# Designing a minibinder against an Alkalicoccus methyltransferase

A phenylalanine near the start of a short helix was the only aromatic residue in the site examined here. It lay among leucines and an isoleucine, bordered by threonines and basic side chains, on the methylated-DNA--protein-cysteine methyltransferase of Alkalicoccus. No measured binding data entered this work; all structures and outcomes were predicted.

Target sequence: MISLAMKVAEIGSHSFLLSASERGIRHLAFGGWAKENQCLCREAAKKNQVHIIKENTPLLNQAEEQLRAYFRGELKEFTVPLDMQGTTFQKLVWRQLEVIPYGETRSYKDIAAAIGLPKSVRAVGGANNKNPLPIFVPCHRVIGSNGSMVGYAGGLPLKEELLQLEKQPETLVY

Starting binder: QEYTEEDKEEEEEFEEIIEEPLEEEEISPERRRLVKLLEEEVEISGSERAEELYLRFKKKYGL

Computed backbone of the complex, before any changes:
Amino acid sequence: MISLAMKVAEIGSHSFLLSASERGIRHLAFGGWAKENQCLCREAAKKNQVHIIKENTPLLNQAEEQLRAYFRGELKEFTVPLDMQGTTFQKLVWRQLEVIPYGETRSYKDIAAAIGLPKSVRAVGGANNKNPLPIFVPCHRVIGSNGSMVGYAGGLPLKEELLQLEKQPETLVY
Amino acid sequence: QEYTEEDKEEEEEFEEIIEEPLEEEEISPERRRLVKLLEEEVEISGSERAEELYLRFKKKYGL
């Protein structure tokens, strides 16, 4: 039995469903409460029985505050604790996403090389698309080798919005 | 869909890549990097699966 606190954060035109365990933020889903079942299915696939508590917590407050600051261009690194869950391969990929600096991008091939599995480019793309904590774990910073926007769980318009946000004039000076 | 048939296929592909031929007796720089990342994942999460893989590689390559 796992207890997850959940809330929706309304930020600009976006509704984000956030979940947290006692260890950290566990899910970010694009679309508010409509995505509750998606989070439950992810836990059921891991054979977790989940008890949902729809209440605010210090972790959820911290995550929401950091997301608001990020969308205002005021925050470049997230510090809220994360409770990242996935296969070993997925976590190898997601850990490498975390080290991509704000305002930079990498190719899927770069990530495969960084985890010591240069032949894994296709699987890296799959893992990138299954990231349970987008934005906090910056899967939007991975693009095609030719600069193309291959895919994004929140849709390509959001991916482009996030990348454009990170290219503000202050960032370009350096 | 997390931990689905697609996830199993990813883990199988991962397993196939790390089971490369014994032609290379010495550990490659790529495999050494992977072993180090697995060690770090064990430290971060305590994952039993990551630890099993880490120990398998340590034994296989004499680390």
């Amino acid at each position: 039995m796992i207890s997850l606190a959940m809330k929706v954060a309304e930020i600009g035109s976006h509704s984000f469903l956030l979940s947290a365990s006692e260890r950290g933020i566990r899910h970010l889903a694009f679309g508010g409460w409509a995505k509750e079942n998606q989070c439950l299915c992810r836990e059921a696939a891991k054979k977790n029985q989940v008890h949902i508590i729809k209440e605010n917590t210090p972790l959820l407050n911290q995550a929401e505050e950091q997301l608001r600051a990020y969308f205002r261009g005021e925050l470049k690194e997230f510090t809220v604790p994360l409770d990242m869950q996935g296969t070993t391969f997925q976590k190898l990929v997601w850990r490498q996403l975390e080290v991509i600096p704000y305002g930079e991008t990498r190719s899927y091939k770069d990530i495969a090389a960084a985890i010591g599995l240069p032949k894994s480019v296709r699987a890296v793309g799959g893992a990138n698309n299954k990231n349970p904590l987008p934005i906090f774990v910056p899967c939007h910073r991975v693009i095609g080798s030719n600069g193309s926007m291959v895919g994004y769980a929140g849709g390509l318009p959001l991916k482009e919005e996030l990348l454009q946000l990170e290219k503000q004039p202050e960032t370009l000076v350096y | 869909q997390e931990y689905t048939e697609e996830d199993k296929e990813e883990e199988e592909e991962f397993e196939e890549i790390i089971e490369e031929p014994l032609e290379e007796e010495e550990i490659s720089p790529e495999r050494r990097r992977l072993v180090k990342l697995l060690e770090e994942e064990v430290e971060i999460s305590g994952s039993e699966r990551a630890e099993e893989l880490y120990l398998r590689f340590k034994k296989k390559y004499g680390l």

The binder had 63 residues and three helices, so all higher residue numbers belong to the target. In the starting model, its Phe14 lay against target Phe89, Leu92 and Leu117. From its second helix, Leu34, Leu37 and Leu38 met Leu117, Ile115 and Leu92, respectively, while Glu41 paired with Lys91 and Arg95. Each step introduced script-chosen substitutions into the parent sequence, meaning the best design up to that point, and was judged against it.

## 1. R33K

The predicted outcome of R33K was no real change in binding. Arg33, in the binder's second helix, had hydrogen-bonded to the backbone of target Ala113 and rested against Ala114. Lysine kept the positive charge and the Ala114 contact but lost the bond, which therefore appeared dispensable. The parent sequence was retained.

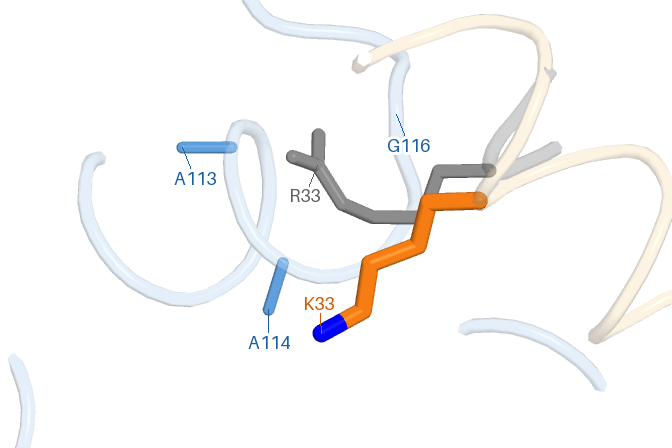
R33K near target Ala113, Ala114 and Gly116, with the old side chain gray, the new one orange and target residues blue. The close-ups each come from a single predicted structure, whose polar contacts are dashed; the text counts only contacts that most of the models share.

## 2. E11D/I44D/R49N

E11D/I44D/R49N seemed to diminish predicted affinity. In the first helix, Glu11 had hydrogen-bonded to target Thr87 and the Phe89 backbone, which the shorter aspartate hardly reached. Asp44 largely gave up the packing of Ile44 against target Arg95, despite its complementary charge. A new hydrogen bond from Asn49 to target Thr88 evidently did not compensate, and the variant was discarded.

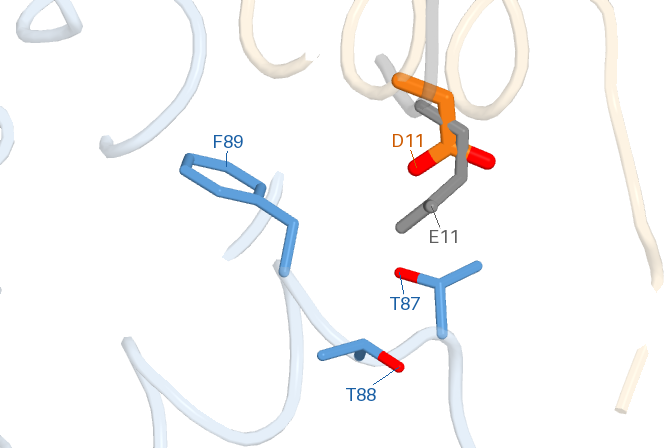
E11D beside target Thr87, Thr88 and Phe89.

## 3. Q1E/L34F/A50I

The variant Q1E/L34F/A50I was predicted to match the parent sequence in affinity. Phe34 extended the Leu117 contact of the original leucine to target Leu92 and Gly116, Ile50 settled against Thr88, and the terminal Glu1 only grazed Gly86. Binder Glu41, however, lost its salt bridge to Lys91. Larger hydrophobic groups apparently fitted without net benefit, and none of the substitutions was kept.

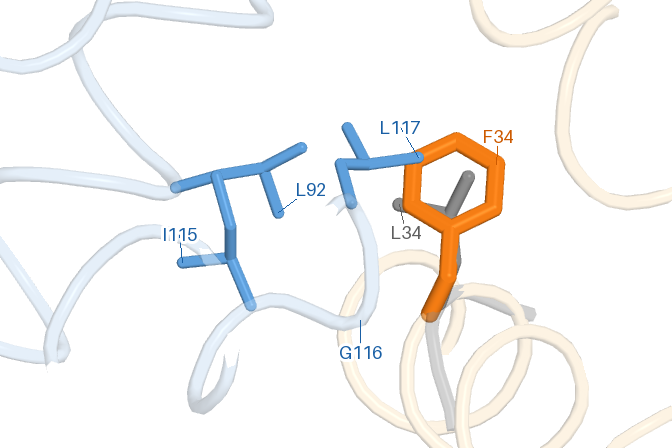
L34F among target Leu92, Ile115, Gly116 and Leu117.

## 4. E11D

With E11D alone, modelled binding stayed where it was. Aspartate still touched target Thr87 but made neither of the glutamate's hydrogen bonds, and binder Arg33 also released the Ala113 backbone. The loss in step 2 thus probably arose from I44D, R49N or the combination. The parent sequence kept Glu11.

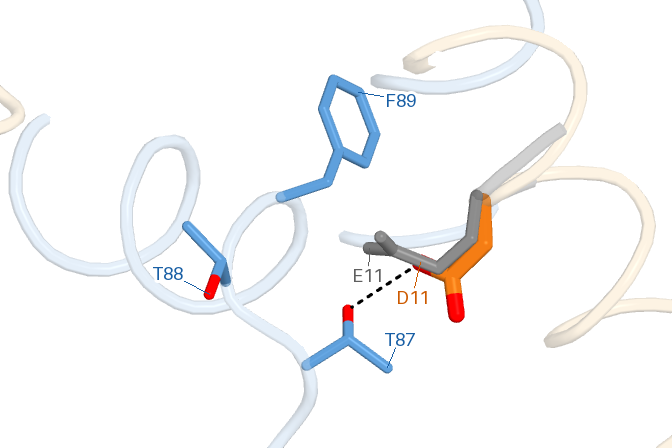
E11D with target Thr87, Thr88 and Phe89.

## 5. E10R/L34I/L38D

The outcome of E10R/L34I/L38D was a large predicted loss of binding. No reliable pose emerged, so the new contacts could not be assessed. Arg10 reversed a charge that had paired with target Lys130, Ile34 altered the shape facing Leu117, and Asp38 put a carboxylate where leucine had met Leu92. Charge repulsion and burial of an acid were both plausible causes, and the set was rejected.

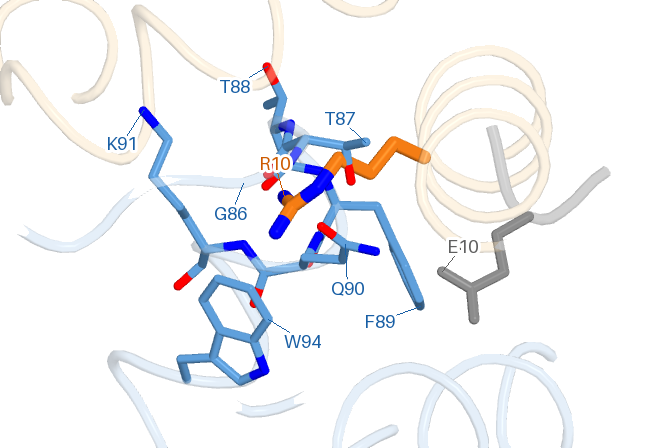
E10R, overlaid on the earlier design's pose, near target Thr87, Phe89, Gln90 and Lys91.

## 6. S47D

S47D appeared to enhance predicted affinity. Ser47, in the loop between the binder's second and third helices, had only brushed target Thr88 and Lys91. Aspartate packed against both, hydrogen-bonding to the threonine and forming a salt bridge with the lysine. Its carboxylate seemed well suited to a hydroxyl and a positive charge lying close together. This variant became the parent sequence.

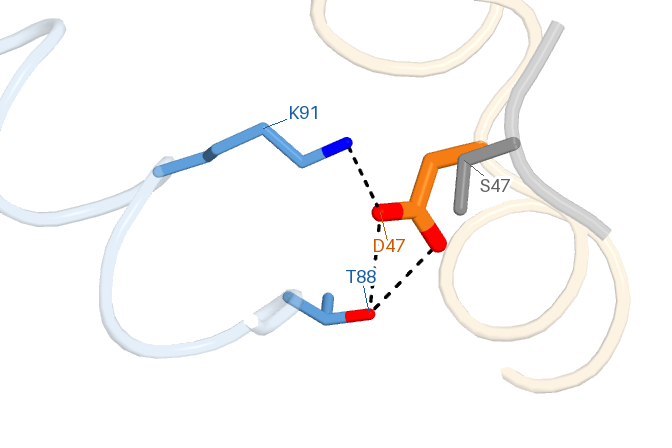
S47D beside target Thr88 and Lys91.

## 7. E12R/E30D/Y61F

For the variant E12R/E30D/Y61F, the prediction was a gain in affinity. Asp30, in the second helix, met target Gly116 and Pro118 as glutamate had, and positions 12 and 61 made no steady target contact before or after.

The differences lay elsewhere in the first helix. Binder Glu10 left Lys130 and the Ala127 backbone and hydrogen-bonded to Thr87, Glu13 came to rest on Phe89 and Ser120, and Asp7 lost its bond to Gln90. An indirect adjustment of this helix may have helped, but no single substitution could be credited. All three were carried forward.

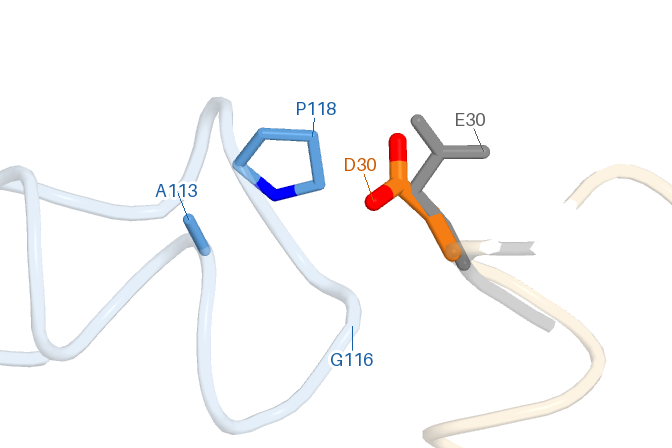
E30D near target Ala113, Gly116 and Pro118.

## 8. E11N/S28T/E39R

When it came to E11N/S28T/E39R, computed binding became worse. None of the replaced residues had steadily contacted the target in the current parent sequence, and among the new ones only Asn11 approached it, skimming Thr87, Thr88 and Phe89. Although binder Asp7 regained Gln90, Glu10 lost Thr87, Glu13 lost Phe89 and Arg31 lost the Gly116 backbone. The effect was presumably indirect, and the substitutions were dropped.

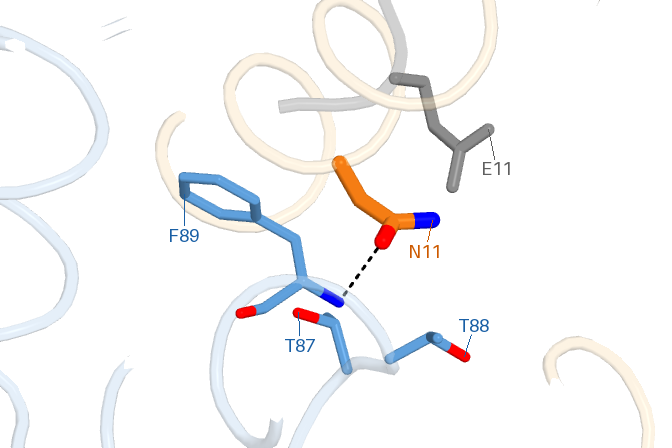
E11N beside target Thr87, Thr88 and Phe89.

## 9. E6L/D7K/D30V

E6L/D7K/D30V produced no appreciable change in predicted binding. Leu6 could not maintain the salt bridge from Glu6 to target Lys130, Lys7 lost the faint contacts of Asp7 with Thr87 and Gln90, and Val30 still lay on Gly116 and Pro118. These three acids therefore seemed inessential, although the parent sequence was left as it was.

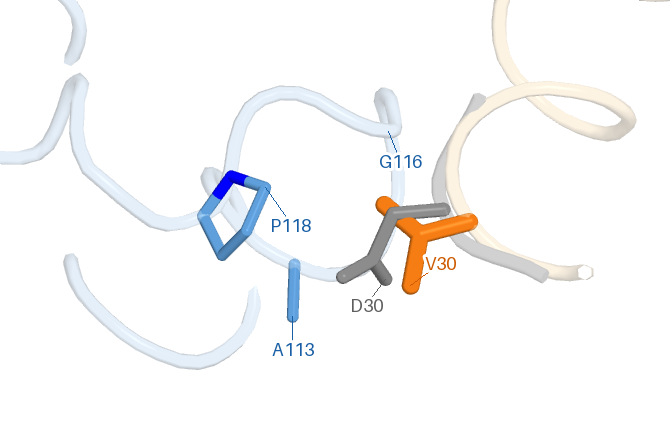
D30V near target Ala113, Gly116 and Pro118.

## 10. D7S/D30N/A50H

D7S/D30N/A50H seemed to diminish modelled affinity sharply. Ser7 remained marginal, and Asn30 preserved the contacts with target Gly116 and Pro118. In the third helix, Ala50 had bonded to Thr88 through its backbone, whereas histidine packed against and hydrogen-bonded to both Thr88 and Lys91.

Meanwhile binder Glu10 returned to Lys130 at the expense of Thr87 and Phe89, and Glu13 also left Phe89. The bulkier histidine may have disturbed the fit, though its effect was not isolated. The variant was set aside.

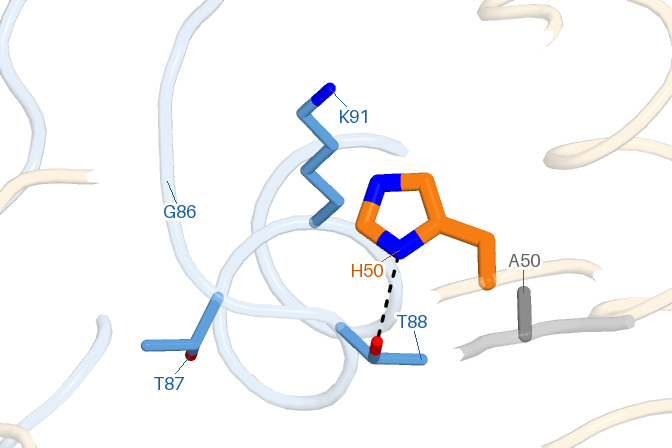
A50H near target Thr87, Thr88 and Lys91.

## 11. I17T

The variant I17T showed a predicted loss of affinity. Ile17, in the first helix, had packed against target Leu117, which the smaller, more polar threonine scarcely touched. Binder Glu10 again lost Thr87 and Glu13 left Phe89 and Ser120, while Asp7 and Glu11 recovered hydrogen bonds to Gln90 and Thr87, respectively. Hydrophobic bulk here probably helped seat the helix, and isoleucine was retained.

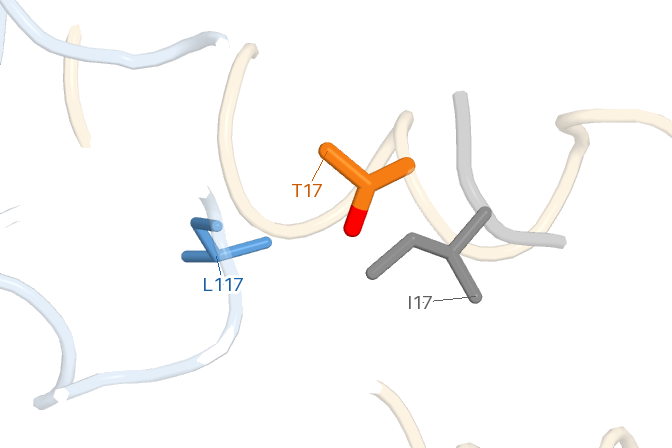
I17T beside target Leu117.

## 12. L37V

With L37V, predicted binding grew weaker. Valine kept the leucine's contact with target Ile115 and added one with Leu92, but binder Arg31 and Arg33 lost their bonds to the target backbone and Glu41 lost its salt bridge to Lys91. The shorter, β-branched side chain may have changed how the second helix lay on the target. Leu37 remained in the parent sequence.

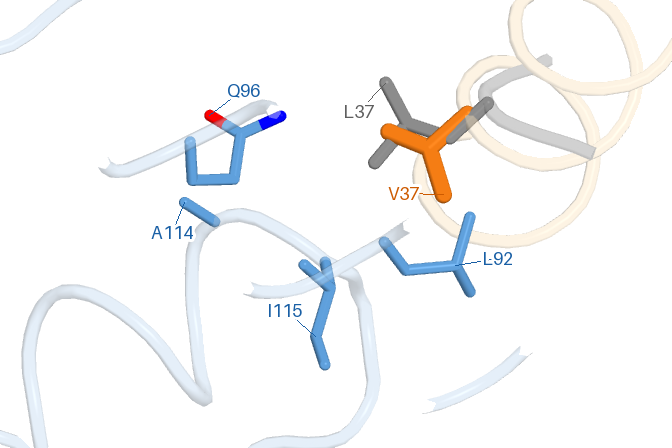
L37V among target Leu92, Gln96, Ala114 and Ile115.

## 13. E13D

The computed outcome of E13D was a loss of binding. Glu13, in the first helix, had lain against target Phe89 and Ser120. Aspartate hydrogen-bonded to Ser120 but no longer reached the aromatic ring, and binder Glu6 stopped packing against Lys130. Because the charge was unchanged, the glutamate's extra methylene appeared more useful than the new bond. The substitution was not adopted.

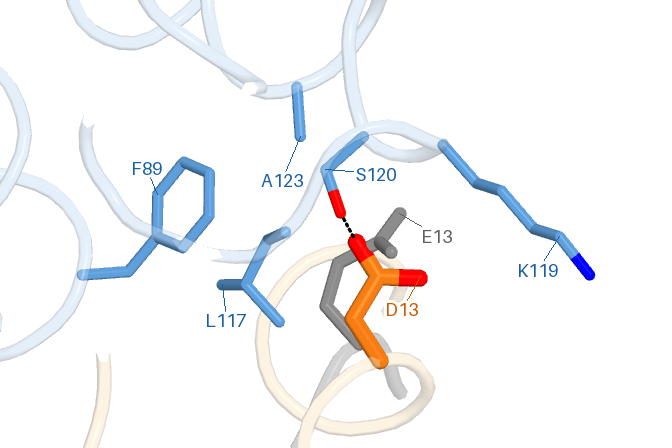
E13D near target Phe89, Leu117, Ser120 and Ala123.

## 14. D30L/L37Q/I44Y

D30L/L37Q/I44Y appeared to reduce predicted affinity greatly. All three second-helix positions kept their target partners: Leu30 met Gly116 and Pro118, Gln37 met Ile115 and Tyr44 met Arg95. Gln37 even added a hydrogen bond to Gln96. However, binder Glu10 and Glu13 both left Phe89, and Glu10 exchanged Thr87 for Lys130. A polar amide beside Ile115 was one possible liability, but the local contacts did not explain so large a loss. The parent sequence stood.

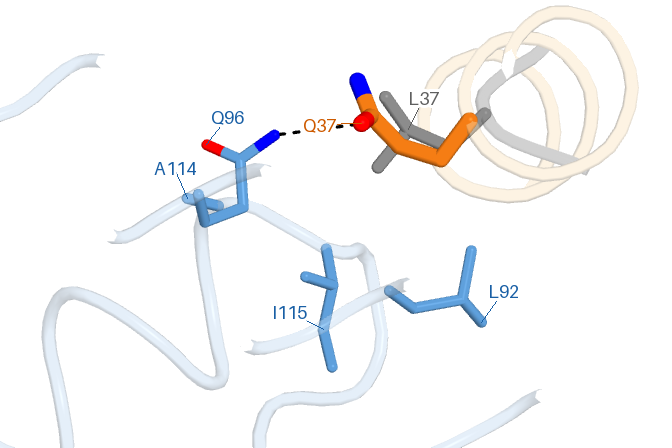
L37Q among target Leu92, Gln96, Ala114 and Ile115.

## 15. L37V/D47N/A50K

The variant L37V/D47N/A50K suffered a large drop in predicted affinity and yielded no trustworthy pose. L37V had already been unfavorable alone. In addition, Asn47 removed the charge that had paired with target Lys91, and Lys50 introduced a positive charge near Thr88 and that same lysine. Poorer electrostatic complementarity may have compounded the valine's effect, and the variant was rejected.

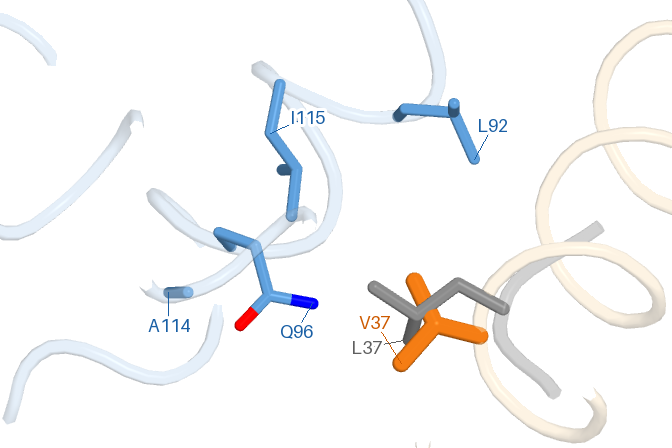
L37V, overlaid on the earlier design's pose, with target Leu92, Gln96, Ala114 and Ile115.

## 16. E10K/R31I/D47V

As for E10K/R31I/D47V, modelled binding worsened. Lys10 only grazed target Thr87, where glutamate had hydrogen-bonded to Thr87 and Gln90 and packed on Phe89. Ile31 lacked the arginine's bond to the Gly116 backbone, and Val47 could supply neither the hydrogen bond to Thr88 nor the salt bridge to Lys91. The binder shifted position, plausibly because polar anchors had been removed at several points at once. These substitutions were discarded.

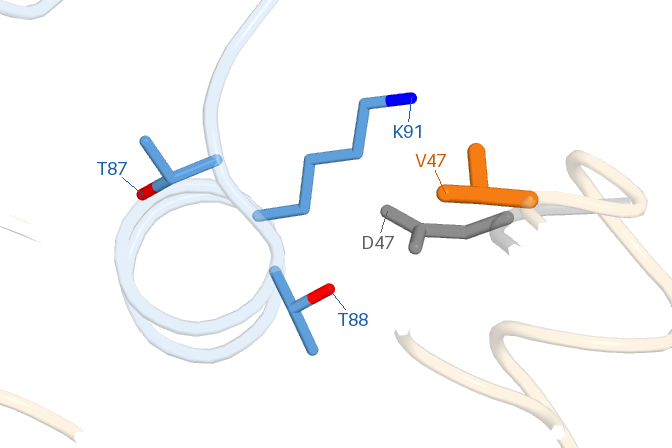
D47V near target Thr87, Thr88 and Lys91.

## The final design and the preferences of the site

The best design, obtained in step 7, carried E12R/E30D/S47D/Y61F. It had a confidently modelled interface and was predicted to bind far better than the starting binder.

Final sequence: QEYTEEDKEEEREFEEIIEEPLEEEEISPDRRRLVKLLEEEVEISGDERAEELYLRFKKKFGL

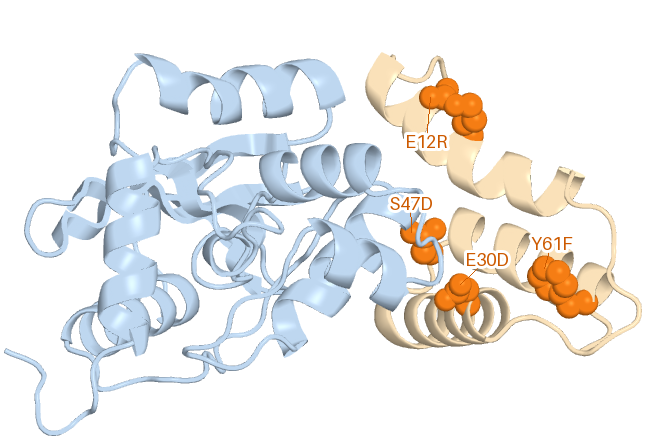
The whole final complex, with the target pale blue, the binder pale orange and side chains differing from the start as orange spheres.

The predictions favored a hydrophobic center, with binder Phe14, Ile17, Leu34, Leu37 and Leu38 covering target Phe89, Leu92, Ile115 and Leu117. Single substitutions supported isoleucine over threonine at position 17 and leucine over valine at 37. Phe14 was never varied, and positions 34 and 38 were changed only in combinations.

Around this center, the models favored well-placed acids. The clearest were binder Asp47, which engaged target Thr88 and Lys91, and Glu13, which was long enough to reach Phe89. Glu10 against Thr87 and Gln90, Glu41 against Lys91 and Arg95, and Ile44 along Arg95 completed this rim, though none was tested alone. Binder positions 6, 7, 11, 30 and 33 each tolerated at least one replacement.

The predictions argued against shortening the side chains at positions 13, 17 and 37. Less directly, since the evidence came from combined substitutions, they disfavored polar residues in the hydrophobic center, a positive charge at position 10, histidine or lysine at 50, and removal of the acid at 47.